User: The target is bacterial itaconyl-CoA hydratase: MSADVVQRGLFYEELEEGVRYVHRPGRTLTEADDVLFSTLTMNPQGLHLDAAWAATQPFGRPLTNSMLTLATLVGLAVAHLNRDTTVANLGFSEVAFPHPVFHGDTLYGETTVRAKRLSRSRPGEGVVTFEHVGRNQADDVVARAVRTALVRTQEGP

The starting nanobody, numbered sequentially along its chain, is: QVQLVESGGALVQPGGSLRLSCAASGFTSSDNRDRWYRQAPGKEREWVATIITSDGRIAYEDSVKGRFTISRDDARNTVYLQMNSLKPEDTAVYYCAKVVELSSDWTDKLSWGQGTQVTVSS

The predicted pose of the binder on its target:
């Protein structure tokens, strides 16, 4: 009667081209996140770290590090699509940040599968091209990335 | 072919209330993505509130949180903005906007209403 359902991402066969996967929850990006991430990654930009100086710049306030936004965008997809079913990232392309992200904004993620093919050299694995789109609380696009990854098949090698 | 008509703008005293309406015609969808913007004289248009029917998401710009409420009547294809505790700084032309085409690369394509004037003055 009962069977355990263990949370995981999707195997290669489960990922459908043309479907838009909408991820939840969103993640609010805070000043603390941005300072920690920028410091950890040795990015000393005043735009991220110096609110007094940032107040004099065109945006008039600190700007969230776009690398933090990108990392968060990918992370928002993991529980839904990739957890324990993705072998590795192979690369990113078409990365863009059409609107700024400020401290206190919330990032929501969506993903479509652009393409997939079985690996010629790695049995039990497929190459999947994901398109990730990040939107803020106002529903504006703030980040976009195309990510290619190796994904396990259900059947195995 | 999408037409959006705002109504309900008026002159009101500080602390007063108004309810704005935005009726849509020429478009129906199971996933409505509706927004209110406002533009004060000499300033850029700014986002006020968003409602998305597919996931029930509602969001507000910080200065209006707790005072404004966005809602939608699907049967009438109409979105509302209930504005309470109005302040002089809320004076602006209010526009509704509806997403008519989603974009993964750029901003979505929006259809806009003509605007309705809200004036908060003693």

Every structure and binding outcome here is a prediction from a modelled interface, not a measurement.

The first trial makes Arg33→Tyr in CDR1 and Ala59→Asp in CDR2. What happens?

Model: Arg33 forms a salt bridge with target Asp139, close to target Arg20 and Arg135, while Ala59 rests against target Gln137. The pair is a predicted loss, so the starting design stays. The variant cannot be placed reliably. Removing a positive charge and adding a negative one may suit the Asp139 region poorly.

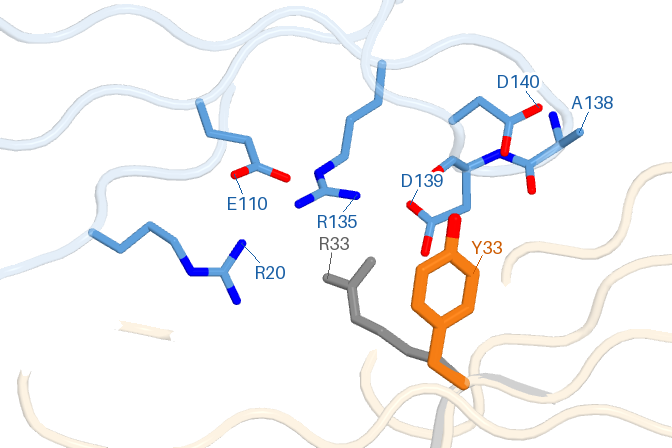
Arg33→Tyr overlaid on the earlier pose near target Arg20, Arg135 and Asp139, with the old side chain gray, the new one orange and target residues blue. Here and below, any dashes link polar atoms that lie close in one sampled model; the text goes by what most predictions agree on, which may be fewer bonds.

User: What about Asp55→Leu in CDR2?

Model: Asp55 makes a salt bridge with target Arg24. Predicted affinity increases, and this becomes the running best. Leu55 lies against target Val22 and has a backbone hydrogen bond with Arg24, although binder Arg57 loses its salt bridge to target Asp139. The new nonpolar contact and hydrogen bond may outweigh the lost charge pairs.

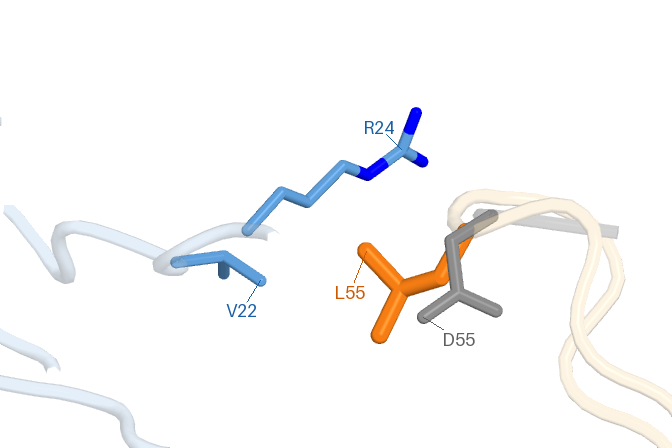
Asp55→Leu beside target Val22 and Arg24.

User: And Val99→Pro in CDR3?

Model: Val99 only grazes target Asp139. Predicted binding is essentially unchanged, and valine stays. Pro99 makes no lasting contact, while binder Trp106 picks up target Ala96. Position 99 probably contributes little directly.

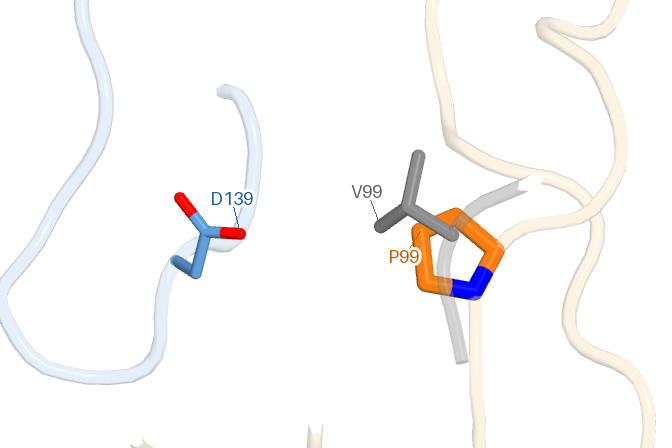
Val99→Pro near target Asp139.

User: How do Asp31→Glu in CDR1, Leu55→Gln and Asp108→Met in CDR3 fare together?

Model: Asp31 pairs with target Arg20, and Leu55 meets target Val22 and Arg24. Asp108 pairs with target Arg135 but sits near the target's similarly charged Asp139. The result is a predicted gain, and all three edits carry forward.

Glu31 keeps the salt bridge. Gln55 retains leucine's contacts and adds a hydrogen bond to target Glu110, while Met108 settles against target Asp140 and Val141. Binder Arg33 now presses against Arg135 and Asp139, and binder Arg57 hydrogen-bonds to the backbone of target Gln137. Less repulsion, more packing and extra hydrogen bonds could all contribute.

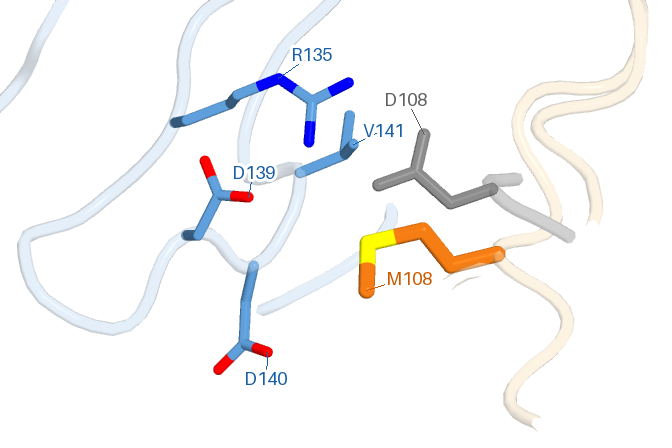
Asp108→Met among target Arg135, Asp139, Asp140 and Val141.

User: What follows from Ile52→Tyr in CDR2, with Leu102→Trp and Met108→Lys in CDR3?

Model: On the target, Ile52 contacts Asp139, Leu102 brushes Arg135 and Val141, and Met108 covers Asp140 and Val141. This is a much poorer predicted binder and is dropped. No dependable bound arrangement emerges. The larger rings may crowd the interface, or lysine's charge may be unwelcome near target Arg135.

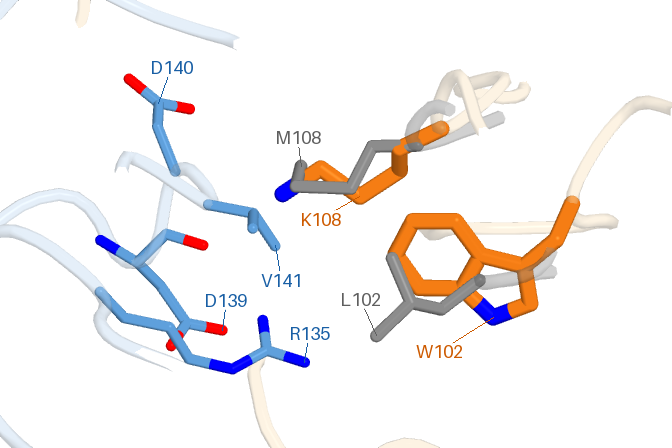
Met108→Lys and Leu102→Trp overlaid on the earlier pose, with target Arg135, Asp140 and Val141.

User: What about Ile52→Leu, Ala59→Val and Met108→Arg?

Model: All three original residues lean on one target loop: Ile52 on Asp139, Ala59 on Gln137, and Met108 on Asp140 and Val141. Predicted affinity decreases sharply, so the running best stands. The new contacts are uncertain, but altered branching, added bulk or the positive charge could spoil a close fit.

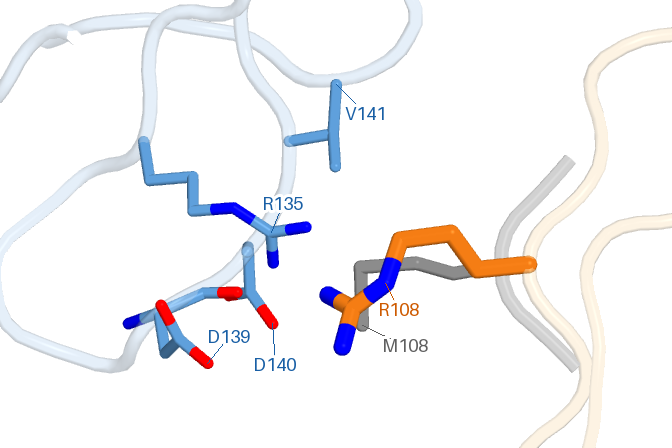
Met108→Arg superimposed on the earlier pose, with target Arg135, Asp140 and Val141.

User: And Gly56→Tyr with Arg57→Phe in CDR2?

Model: Gly56 skims target Arg24, while Arg57 lies against target Tyr108 and hydrogen-bonds to the target backbone at Gln137. The edits are expected to hurt badly and are not kept. The variant has no trustworthy placement. Phenylalanine's side chain cannot make that hydrogen bond, and replacing glycine may strain the turn.

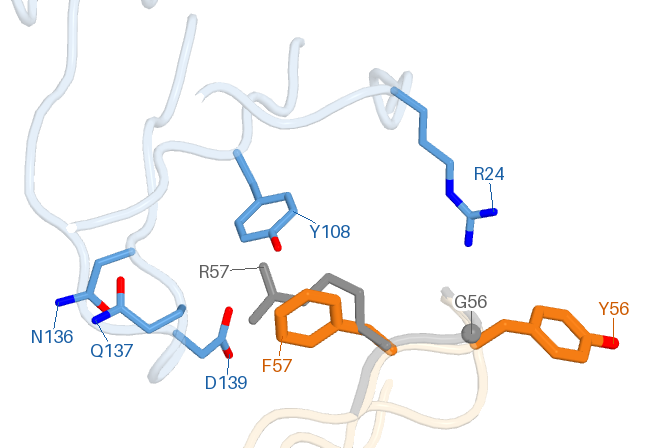
Arg57→Phe and Gly56→Tyr overlaid on the earlier pose, with target Arg24, Tyr108 and Gln137.

User: What do Glu31→Thr and the CDR3 edits Ser104→Asp and Trp106→Gln do?

Model: Glu31 pairs with target Arg20, Ser104 has a backbone hydrogen bond with target Arg144, and Trp106 spreads across target Glu131, Val133, Val141 and Arg144. The trial is a large predicted loss and is discarded. Its binding geometry is unresolved. Giving up both a salt bridge and a broad aromatic surface is a plausible cause.

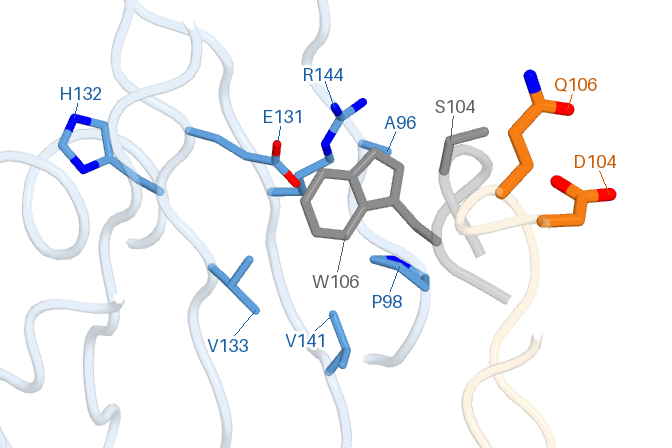
Trp106→Gln and Ser104→Asp overlaid on the earlier pose, with target Glu131, Val133, Val141 and Arg144.

User: How about Glu31→Asp, Gln55→Leu and, in CDR3, Asp105→Arg?

Model: Glu31 engages target Arg20, Gln55 meets target Val22, Arg24 and Glu110, and Asp105 has no consistent partner. Predicted affinity decreases, leaving the running best in place.

Asp31 still reaches Arg20, and Arg105 finds no steady partner. Leu55 keeps Val22 and Arg24 but lacks the Glu110 hydrogen bond. Elsewhere in the binder, Arg57 loses its bond to target Gln137, Trp106 trades target Glu131 for Ala96, and Arg35 is no longer near target Arg135. The missing hydrogen bonds may explain the decline, though no edit is isolated.

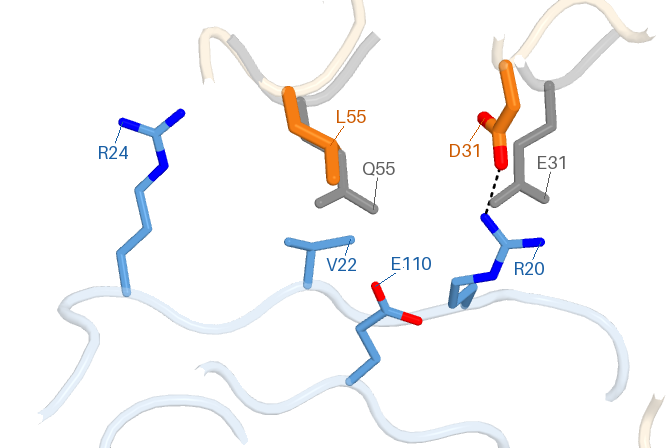
Gln55→Leu and Glu31→Asp with target Arg20, Val22, Arg24 and Glu110.

User: What happens with Thr50→Asn, Gln55→Asn and Gly56→Asp, all in CDR2?

Model: Thr50 touches target Ala138 and hydrogen-bonds to its backbone. Gln55 spans target Val22, Arg24 and Glu110, and Gly56 lightly contacts Arg24. This variant is a far poorer predicted binder and is set aside. Its contacts cannot be assigned with confidence. Asparagine may be the wrong shape at 50 or too short at 55, or the turn may need glycine.

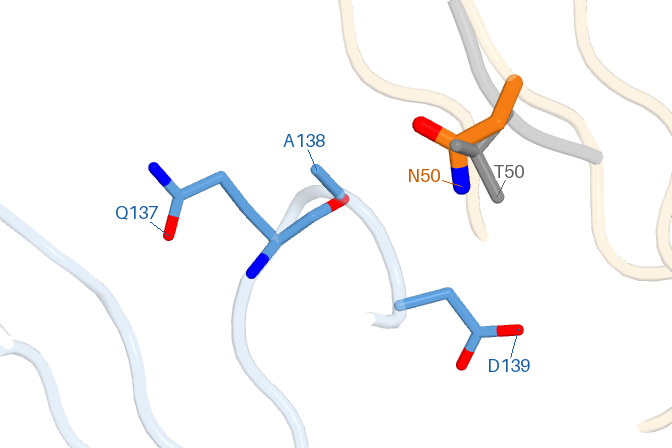
Thr50→Asn beside target Gln137, Ala138 and Asp139.

User: And Gln55→Asp alone?

Model: Gln55 rests on target Val22 and hydrogen-bonds with target Arg24 and Glu110. The edit brings a large predicted loss, so glutamine stays. No reliable complex emerges, but aspartate is shorter, cannot donate the amide's hydrogen bond and may repel Glu110. The starting design does accommodate Asp55, so the size of the penalty probably depends on the surrounding residues.

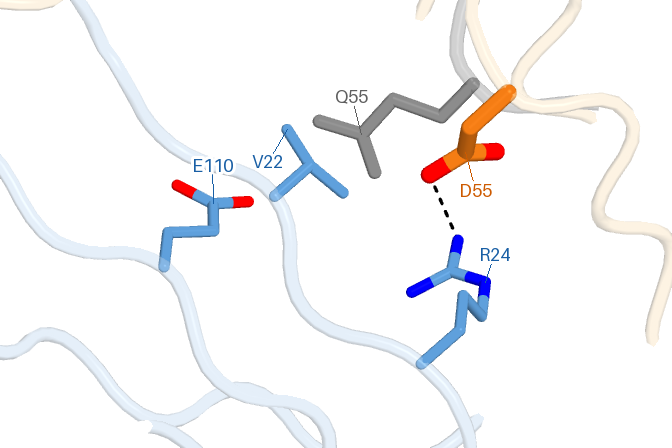
Gln55→Asp with target Val22, Arg24 and Glu110.

User: What does Arg33→Tyr do by itself?

Model: Arg33 bridges target Glu110 and Asp139 and lies against target Arg135, despite the positive charge there and on target Arg20. Predicted affinity decreases steeply, and the edit is rejected. Tyrosine's contacts are undetermined, but the lost salt bridges probably matter more than any relief from repulsion.

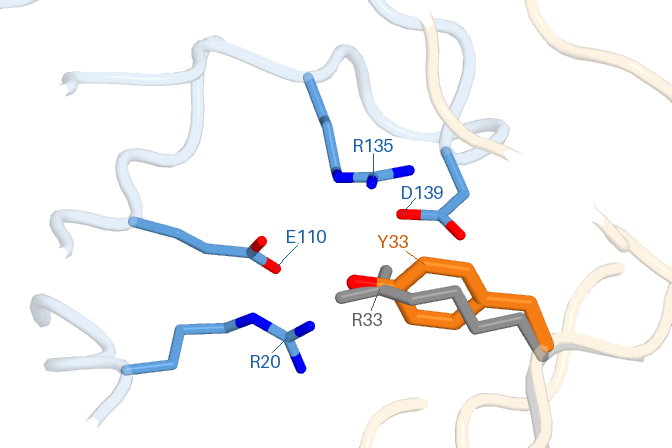
Arg33→Tyr overlaid on the earlier pose, with target Arg20, Glu110, Arg135 and Asp139.

User: How does Gln55→Arg fare?

Model: Gln55 touches target Val22, Arg24 and Glu110. Arginine is expected to hurt greatly and is not adopted. The model finds no convincing placement. Although arginine could in principle pair with Glu110, it may be too long or be repelled by Arg24.

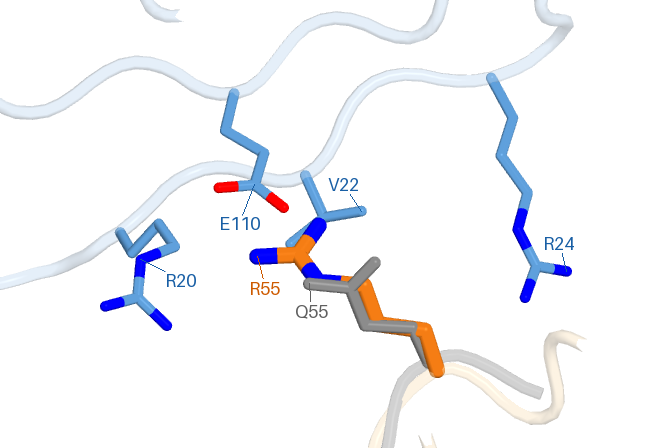
Gln55→Arg superimposed on the earlier pose, with target Arg20, Val22, Arg24 and Glu110.

User: And Arg33→Leu?

Model: Arg33 holds salt bridges to target Glu110 and Asp139. Leucine makes a much poorer predicted binder, so arginine remains. The bound position is unclear, but leucine, like tyrosine, probably leaves those carboxylates short of a positive partner.

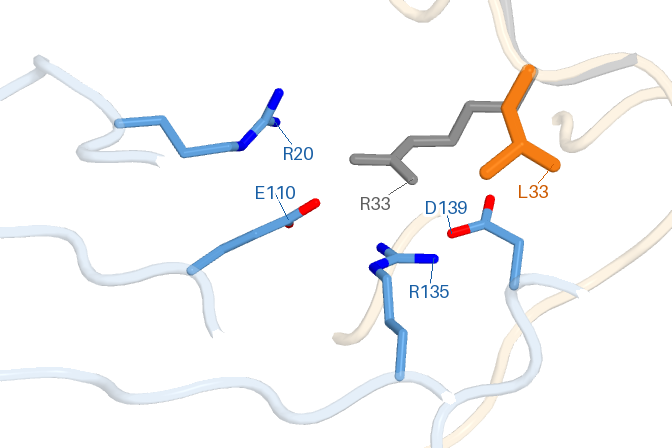
Arg33→Leu overlaid on the earlier pose, with target Arg20, Glu110, Arg135 and Asp139.

User: What about Glu31→Arg?

Model: Glu31 forms a salt bridge with target Arg20. The predicted loss is large, and glutamate stays. There is no dependable structure to inspect, but the reversal likely turns attraction into repulsion. That fits with both aspartate and glutamate pairing with Arg20.

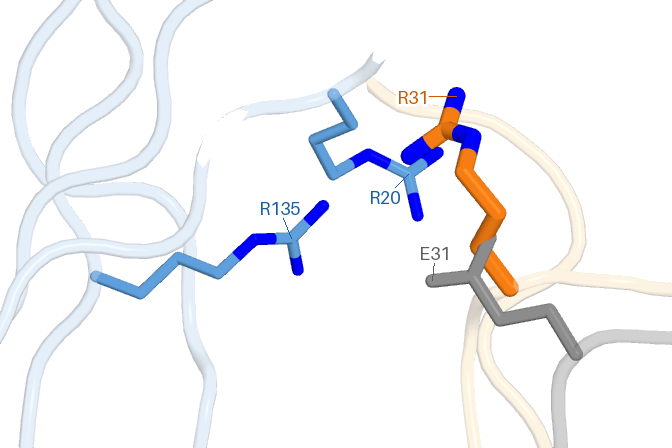
Glu31→Arg overlaid on the earlier pose, with target Arg20 and Arg135.

User: What comes of Ile52→Val with Thr107→Arg in CDR3?

Model: Ile52 sits against target Asp139, while Thr107 has no stable target contact. The pair is expected to help and joins the running best. Val52 keeps the Asp139 contact, and Arg107 just brushes target Pro98. Valine may fit more easily while preserving isoleucine's branching near the backbone, but the contacts do not clearly explain the gain or show which edit supplies it.

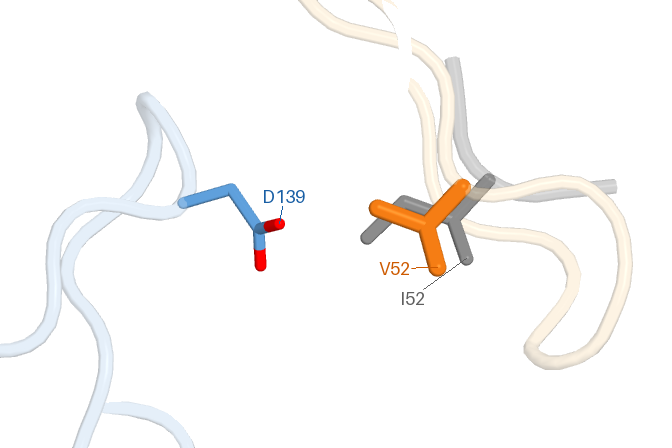
Ile52→Val beside target Asp139.

User: And Arg33→Lys, Arg57→Tyr and Leu102→Asp?

Model: Arg33 bridges target Glu110 and Asp139. Arg57 rests on target Tyr108 and again pairs with Asp139, while Leu102 grazes target Val141. Predicted affinity decreases greatly, and none of the edits is kept. The variant's placement is uncertain. Lysine may not span both acids, tyrosine gives up a salt bridge, and the new aspartate may be repelled by the acidic target loop.

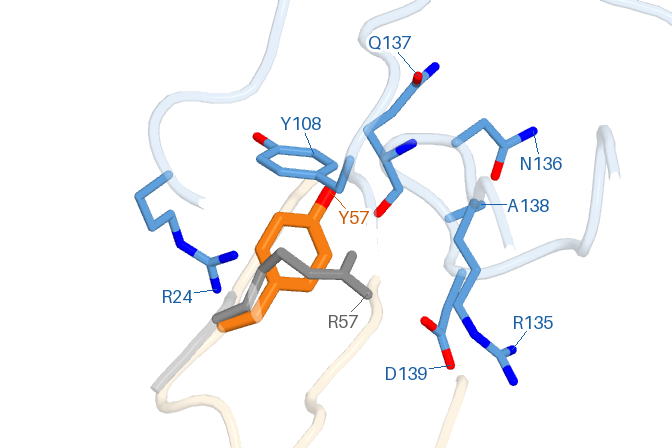
Arg57→Tyr overlaid on the earlier pose, with target Arg24, Tyr108, Gln137 and Asp139.

User: Which design is best overall?

Model: It carries Asp31→Glu, Ile52→Val, Asp55→Gln, Thr107→Arg and Asp108→Met. It is a far better predicted binder than the start, with moderate confidence in its modelled interface.

Its sequence is: QVQLVESGGALVQPGGSLRLSCAASGFTSSENRDRWYRQAPGKEREWVATIVTSQGRIAYEDSVKGRFTISRDDARNTVYLQMNSLKPEDTAVYYCAKVVELSSDWRMKLSWGQGTQVTVSS

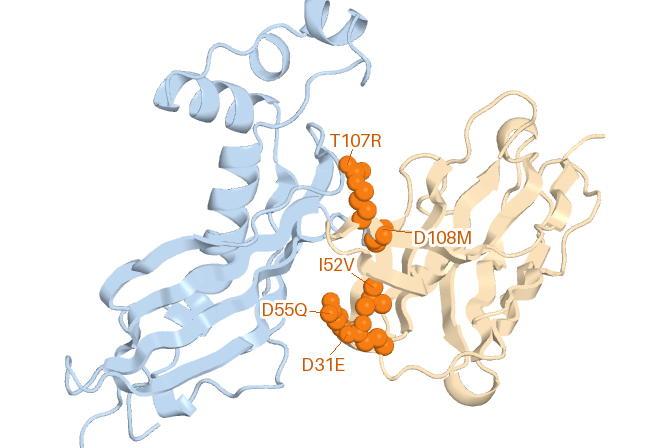
The whole final complex, with the target pale blue, the binder pale orange and side chains that differ from the start as orange spheres.

User: What does this target want from a binder?

Model: The predictions favor a close fit around the target loop from Gln137 to Val141. Binder Arg33, Arg35 and Arg57 all pair with its Asp139, and Arg33 also reaches target Glu110. Binder Trp47, Thr50, Val52, Ala59 and Met108 line that loop with uncharged side chains, compact ones at 50, 52 and 59. Binder Trp106 adds a broad ring against target Ala96, Pro98 and Arg144.

Single edits give the clearest support for arginine at binder position 33, an acid at 31 facing target Arg20, and a neutral residue at 55 against target Val22. Glutamine appears to suit 55 because it also bonds to Glu110.

The predictions disfavor removing the charge at 33, reversing it at 31, or placing either charge at 55. With less certainty, because the edits come in groups, they also argue against bulkier residues at 52, 56 and 59, aromatic replacements for Arg57, losing Trp106, and a charge at 108.